Student: The target is the bacillithiol system redox-active protein YtxJ from Bacteroidota.

Target sequence: MIQWATLTDPVEVHDLTALSFEQPCLIFKHSTSCSISAIAKYRLESDWDFPAAELKPYLLDLLAHRNLSRMIAEHFDVHHESPQVLLIKGGICTYDTSHLDISVDELHECYESKF

Starting binder: MEELEREARRLFARIKELEAELRGITAGIGGSPDPSRLSPENRRRYLEAHAQLRAAKAALRIARREILRQ

Computed backbone of the complex, before any changes:
Amino acid sequence: MIQWATLTDPVEVHDLTALSFEQPCLIFKHSTSCSISAIAKYRLESDWDFPAAELKPYLLDLLAHRNLSRMIAEHFDVHHESPQVLLIKGGICTYDTSHLDISVDELHECYESKF
Amino acid sequence: MEELEREARRLFARIKELEAELRGITAGIGGSPDPSRLSPENRRRYLEAHAQLRAAKAALRIARREILRQ
Repeated sequence: MIQWATLTDPVEVHDLTALSFEQPCLIFKHSTSCSISAIAKYRLESDWDFPAAELKPYLLDLLAHRNLSRMIAEHFDVHHESPQVLLIKGGICTYDTSHLDISVDELHECYESKF
Repeated sequence: MEELEREARRLFARIKELEAELRGITAGIGGSPDPSRLSPENRRRYLEAHAQLRAAKAALRIARREILRQ
């Protein structure tokens, strides 16, 4: 069962970046008014099987926090998409994907990869 | 195995280069993802770089999968 940590403040982006040196973190950029984003969220929640100690999931409400979305794109140097997941390891984004390509199976492959 | 790992590293570096290129192209419109706000020349550059970025990400995904299948 997924336990979202909600991102609402810039300091939390810096905190998760620091945490990513201890365990990988996932950022999910979610648009509450978008059906594709709702499908992606449902798939993540339905298929989620990572233990909390292995991958920590963060949710960003894009409509409520456009400034954080921009900050994340600049901070991790990743082109913004909506919806989007970003896998953060060791302070950098090692994988991101968007729209209907978002899946838990792909996250497992990328979580296990050293690259 | 080492060849696949070198390829994955090359693709990741290429992805970061393309991300930086897109940031540069969109800097004048505040980093907006809307290419219709760009000049015609910068829109063409954006579309080319974005297509290359998507291709590089797809290639990296394949390389990662092959490494895991070892």

All effects on binding are estimated from computed structures, and none has been tested experimentally.

What happens with Pro33→Asn and Arg64→Thr in the binder?

Tutor: Pro33, in a loop, grazes target His80. Arg64, in helix 2, hydrogen-bonds to the backbone of target Thr94 and Phe115 and lies against Ser113 and Phe115. Predicted affinity falls, and the mutant has no reliable docking position. Threonine is probably too short to replace arginine's bonds, though either change could be responsible.

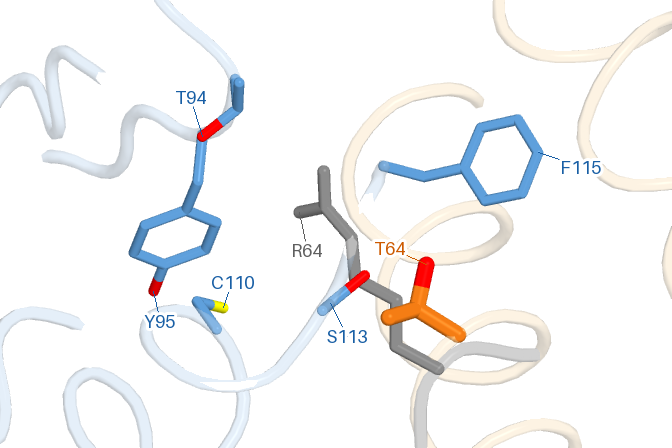
Arg64→Thr near target Thr94, Ser113 and Phe115, with the old side chain gray, the new one orange and target residues blue. Dashes in these pictures mark polar contacts in a single prediction; only those that persist from model to model count as bonds in the text.

Student: What about Ala8→Leu with Gly30→Gln?

Tutor: Ala8, in helix 1, rests on target Phe115, while loop residue Gly30 brushes target Arg70. Computed binding stays about level, so we keep the starting design. Leu8 meets the same ring and Gln30 finds no lasting partner. Elsewhere, binder Lys16 gains a salt bridge to target Asp77 while binder Phe12 leaves target Thr94, so gains and losses may cancel.

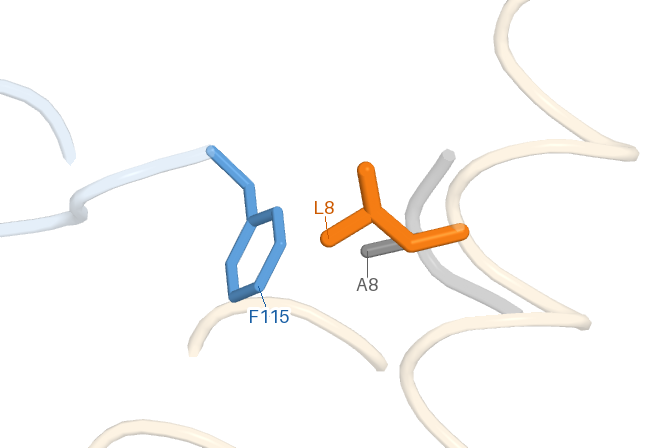
Ala8→Leu beside target Phe115.

Student: And Ala20→Lys with Ile67→Glu?

Tutor: Ala20, in helix 1, only skims target Asp77, and Ile67, in helix 2, leans on target Phe115. Predicted affinity increases, making this the current lead. Lys20 has no stable contact, but Glu67 packs along target Ser113, Lys114 and Phe115, hydrogen-bonding to Ser113 and the Lys114 backbone. Those polar bonds to the target's tail may explain the gain, although this pair cannot separate the changes.

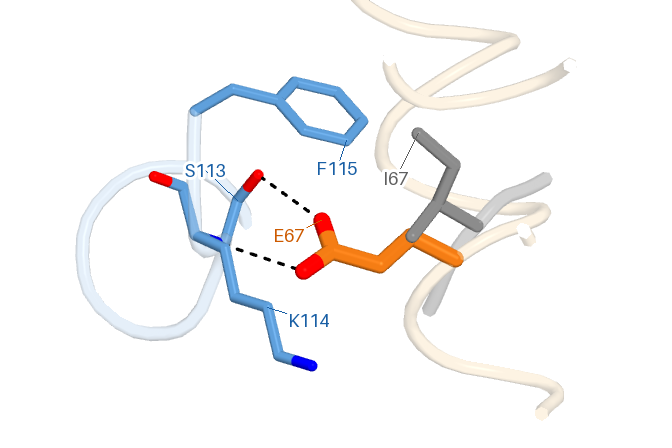
Ile67→Glu beside target Ser113, Lys114 and Phe115.

Student: How does Glu5→Asp fare?

Tutor: Glu5, in helix 1, lies against target Phe115. The mutant scores below the current lead. Asp5 hardly reaches the ring, and binder Ala8 loses it too, though binder Phe12 gains it. The charge is unchanged, so the shorter side chain is the likely problem.

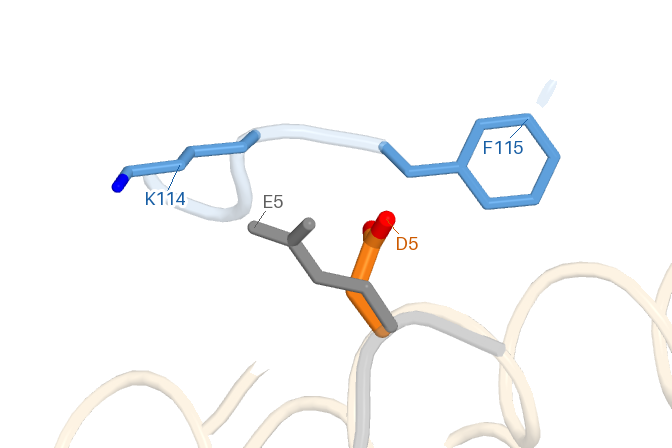
Glu5→Asp near target Lys114 and Phe115.

Student: Suppose we make Leu68→Lys.

Tutor: Leu68, near the end of helix 2, nestles against target Glu109 and Glu112. Computed binding goes down. Lys68 makes only glancing contact and no salt bridge, and binder Glu67 loses its bond to target Ser113. Leucine's compact, nonpolar shape seems to suit the glutamates' carbon stems better than a flexible cation.

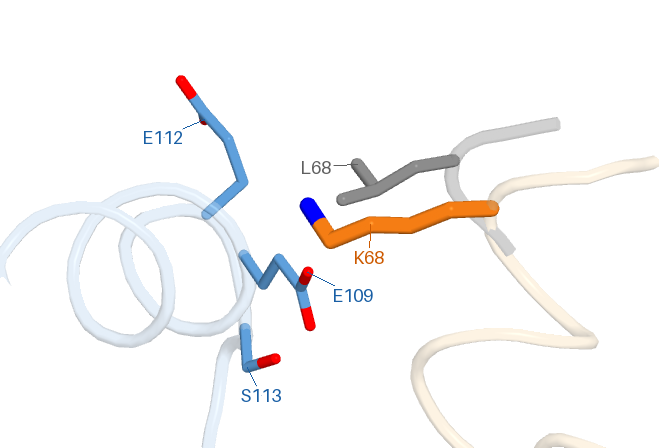
Leu68→Lys near target Glu109 and Glu112.

Student: What do Ala63→Gly and Arg64→Asp do?

Tutor: Ala63, in helix 2, just brushes target Phe115. Arg64 makes its two backbone bonds and now also touches target Cys110. Predicted affinity drops sharply, with no dependable pose. Aspartate cannot donate arginine's hydrogen bonds and brings negative charge toward an acidic surface, while glycine may loosen the helix. Both could contribute.

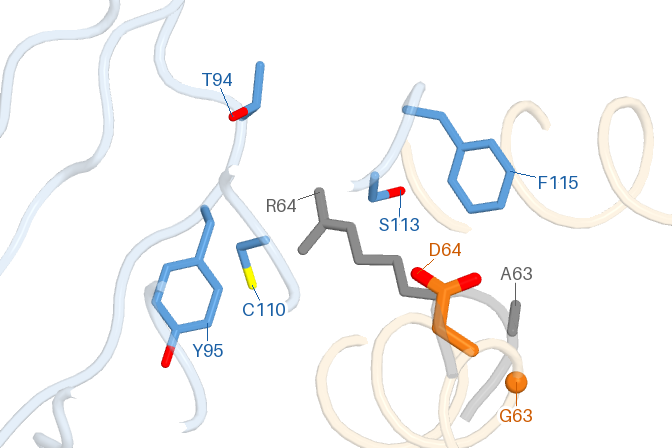
Arg64→Asp and Ala63→Gly, overlaid on the lead's pose near target Thr94, Cys110 and Phe115.

Student: What about Arg23→Leu with His50→Asn?

Tutor: Arg23, in helix 1, forms a salt bridge with target Asp77 and rests on His79. His50, in helix 2, hydrogen-bonds to target Glu81. This mutant is far inferior by the score and cannot be placed with confidence. Leucine cannot make the salt bridge, and asparagine may fall short of Glu81, but their effects are not separable.

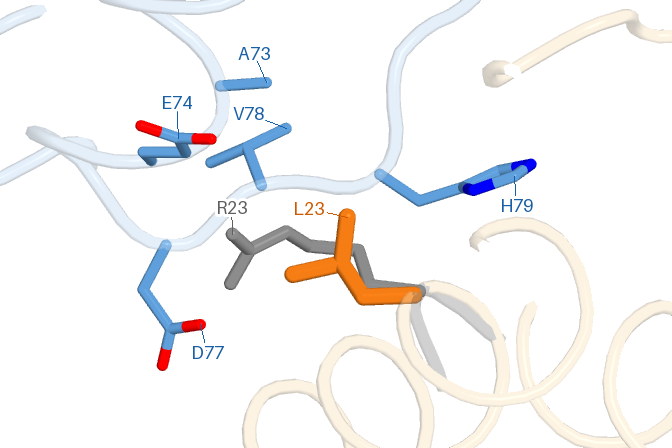
Arg23→Leu, overlaid on the lead's pose near target Asp77, Val78 and His79.

Student: And Glu19→Leu with Lys57→Arg?

Tutor: Glu19, in helix 1, touches target Val78 and His79, bonds to the His79 backbone and sits near the like-charged Asp96. Lys57, in helix 2, makes a salt bridge to that aspartate. Computed binding goes down steeply, and the pose is uncertain. Leucine gives up the hydrogen bond, and arginine keeps the charge with a bulkier tip; either might disturb this polar patch.

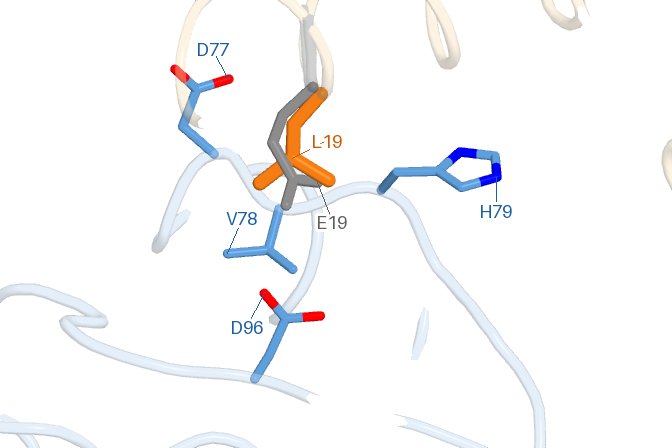
Glu19→Leu, overlaid on the lead's pose near target Val78, His79 and Asp96.

Student: What if Glu67→Ile restores the original residue?

Tutor: Glu67 holds target Ser113 through Phe115 by packing and two hydrogen bonds. Predicted affinity decreases. Ile67 keeps no consistent contact here, although binder Glu5 picks up a salt bridge to target Lys114. This isolates position 67 and suggests that glutamate contributed to the earlier gain by engaging the tail better than isoleucine.

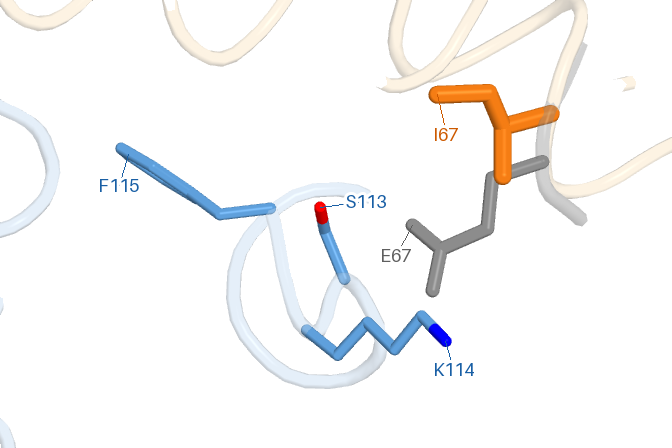
Glu67→Ile near target Ser113, Lys114 and Phe115.

Student: How about Gly28→Pro with Ile62→Glu?

Tutor: Neither Gly28, in the loop, nor Ile62, in helix 2, has a steady partner on the target. The mutant scores above the current lead and replaces it. The new residues also lack stable contacts, so the interface offers no explanation. Proline might stiffen the loop and glutamate might suit an exposed site, but that is conjecture.

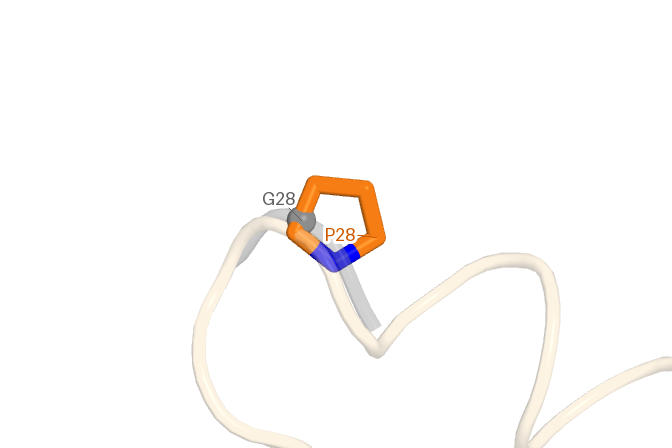
Gly28→Pro, with no target residue close enough to show.

Student: What comes of Glu19→Arg with Glu67→Leu?

Tutor: Glu19 touches target Val78 and bonds to the His79 backbone, close to Asp96, while Glu67 bonds to the target's tail. Predicted affinity falls a long way. Arg19 gains a salt bridge to target Asp96 but loses the His79 bond, and binder Lys16 loses its bonds to the backbone of target Phe76 and Asp77. Leu67 retains only Phe115. The new bridge apparently cannot offset the losses, though the cost could come from either change.

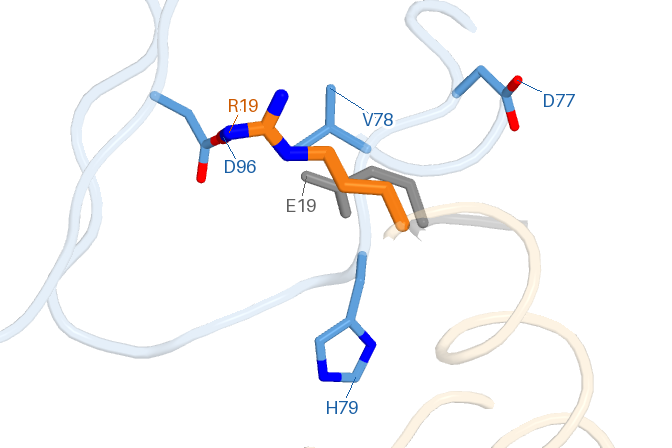
Glu19→Arg near target Val78, His79 and Asp96.

Student: And Arg23→Phe alone?

Tutor: Arg23 pairs with target Asp77 and lies across Val78 and His79. The mutant scores far below the current lead, with no trustworthy pose. This single change suggests that the site needs arginine's charge and flexible reach, which a rigid, neutral ring cannot supply.

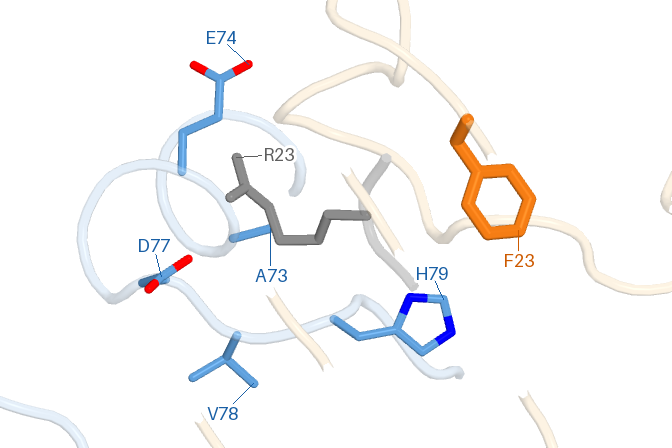
Arg23→Phe, overlaid on the lead's pose near target Asp77, Val78 and His79.

Student: What about Thr26→His with Arg64→Leu?

Tutor: Thr26, in helix 1, lightly touches target His79, and Arg64 links the backbone of target Thr94 and Phe115. Computed binding goes down heavily, and no convincing pose emerges. Leucine can pack but cannot make those hydrogen bonds, a plausible cause, although the larger His26 may also interfere.

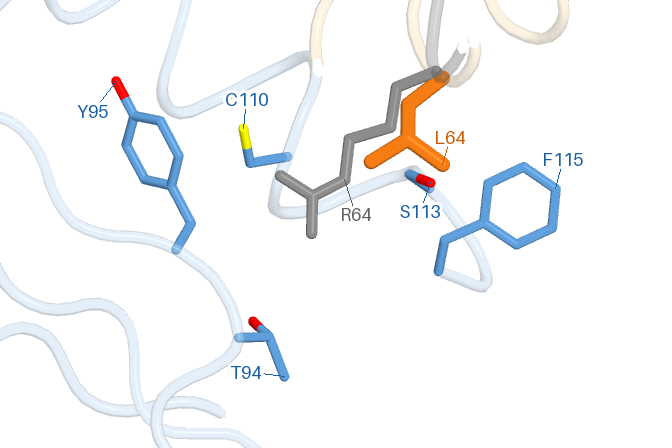
Arg64→Leu, overlaid on the lead's pose near target Thr94, Cys110 and Phe115.

Student: How does Leu68→Arg compare?

Tutor: Leu68 sits against target Glu109 and Glu112. Predicted affinity decreases greatly. Arg68 still touches both but forms no salt bridge, while binder Arg64 loses target Cys110 and binder Glu67 no longer packs on target Ser113. As with lysine, a long cation here seems to unsettle neighboring contacts.

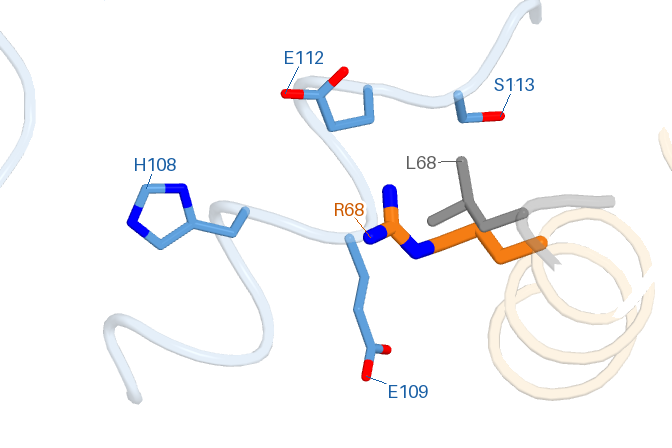
Leu68→Arg near target Glu109, Glu112 and Ser113.

Student: And Arg64→Ile with Glu67→Thr?

Tutor: Together, Arg64 and Glu67 hydrogen-bond to target Thr94, Ser113, Lys114 and Phe115. By the score this mutant is much inferior, and its placement is unreliable. Both replacements are shorter and branch near the backbone, so they probably cannot rebuild that network. Every mutant lacking Arg64 has lost a dependable pose, though each carries a second change.

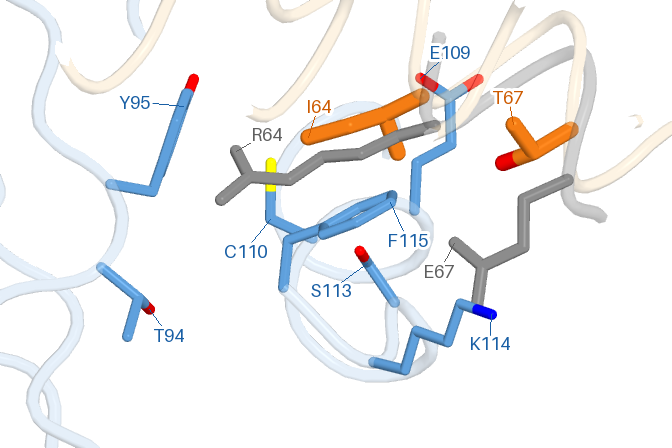
Arg64→Ile and Glu67→Thr near target Thr94, Ser113, Lys114 and Phe115.

Student: What does Glu19→Gln do?

Tutor: Glu19 has its contact with target Val78 and its bond to the His79 backbone, with negative Asp96 nearby. Predicted affinity rises substantially, and this becomes the current lead. Gln19 keeps both interactions and adds a hydrogen bond to target Asp96, although binder Lys16 loses its bond to the target's Asp77 backbone. The amide probably turns repulsion into attraction while preserving the length and backbone bond, a combination that leucine and arginine do not offer.

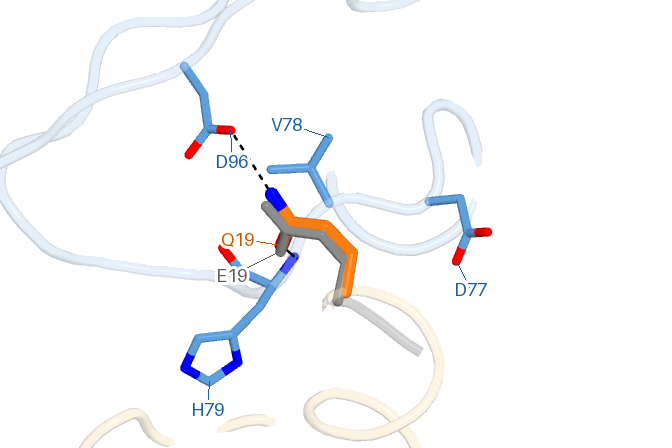
Glu19→Gln beside target Val78, His79 and Asp96.

Student: What about Glu67→Leu by itself?

Tutor: Glu67 again packs along the target's tail, bonding to Ser113 and the Lys114 backbone. Predicted affinity is essentially unchanged, so the current lead keeps Glu67. Leu67 touches only target Phe115, but binder Arg9 and Phe12 join that ring and binder Glu5 pairs with target Lys114. These gains may offset the losses, including binder Arg64's bond to target Thr94. Glutamate's bonds thus look replaceable, which points toward Arg19 as the trouble in the earlier pair, although the background differs.

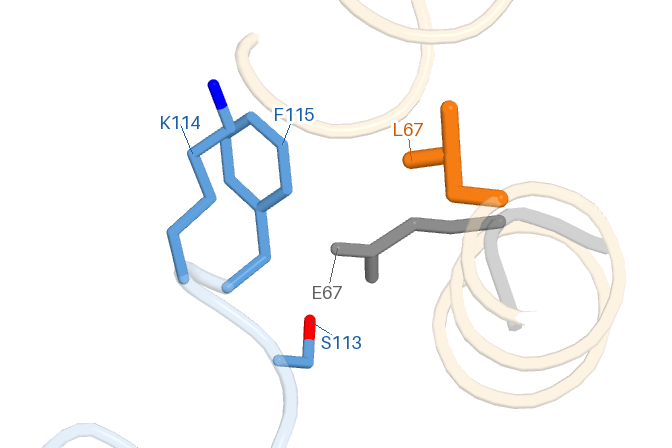
Glu67→Leu near target Ser113, Lys114 and Phe115.

Student: And Gln19→Asn with Thr26→Asn?

Tutor: Gln19 touches target Val78 and bonds to His79 and Asp96, while Thr26 skims His79. Computed binding goes down markedly, and the binder shifts position. Asn19 merely grazes target Asp77, Asn26 has no lasting contact, and binder Lys16 loses its bond to the target's Cys93 backbone. The shorter amide at 19 probably cannot span its partners, though Asn26 may share the blame.

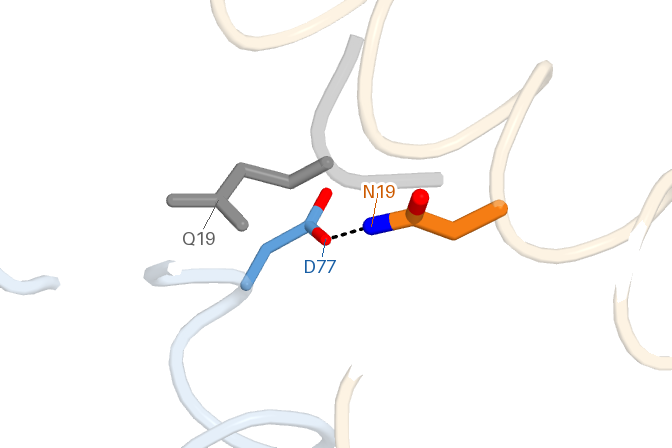
Gln19→Asn near target Asp77, with the previous binder overlaid on the new pose.

Student: Which design is best overall?

Tutor: The one carrying Glu19→Gln, Ala20→Lys, Gly28→Pro, Ile62→Glu and Ile67→Glu. Its predicted affinity is far above the starting design's, and its interface is modeled with confidence.

Final binder: MEELEREARRLFARIKELQKELRGITAPIGGSPDPSRLSPENRRRYLEAHAQLRAAKAALREARREELRQ

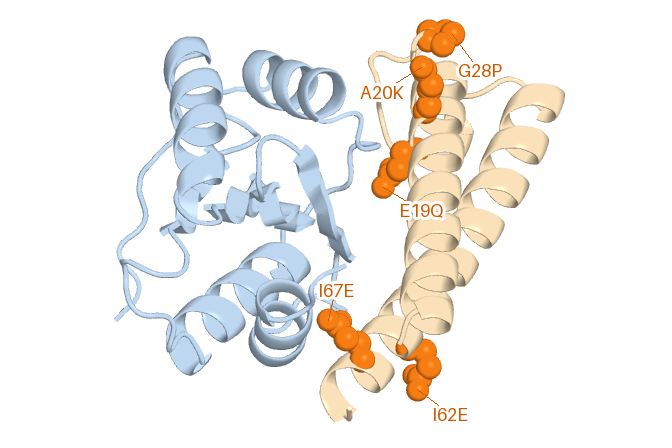
The final complex, with the target pale blue, the binder pale orange and side chains that differ from the start as orange spheres.

Student: What does this target want from a binder?

Tutor: The predictions favor long side chains that reach its acidic groups and exposed backbone. Single changes give the clearest case for binder Gln19, a neutral amide linking target His79 and Asp96, and binder Arg23, a cation paired with target Asp77. Binder Arg64, bonded to the backbone of target Thr94 and Phe115, also looks central, on evidence from paired changes. Binder Lys57, Arg61 and Arg65 add salt bridges to target Asp96, Glu106 and Glu109, though their individual worth is untested.

Near the target's tail, the predictions favor glutamate's length at binder position 5 to reach Phe115, glutamate or leucine at 67, and compact, nonpolar leucine at 68. They disfavor a charge at 19, neutral hydrophobic residues at 23, shorter replacements at 5, 19 or 64, isoleucine at 67, and lysine or arginine at 68. Even on this acidic surface, positive charge seems to help only where it fits the local geometry.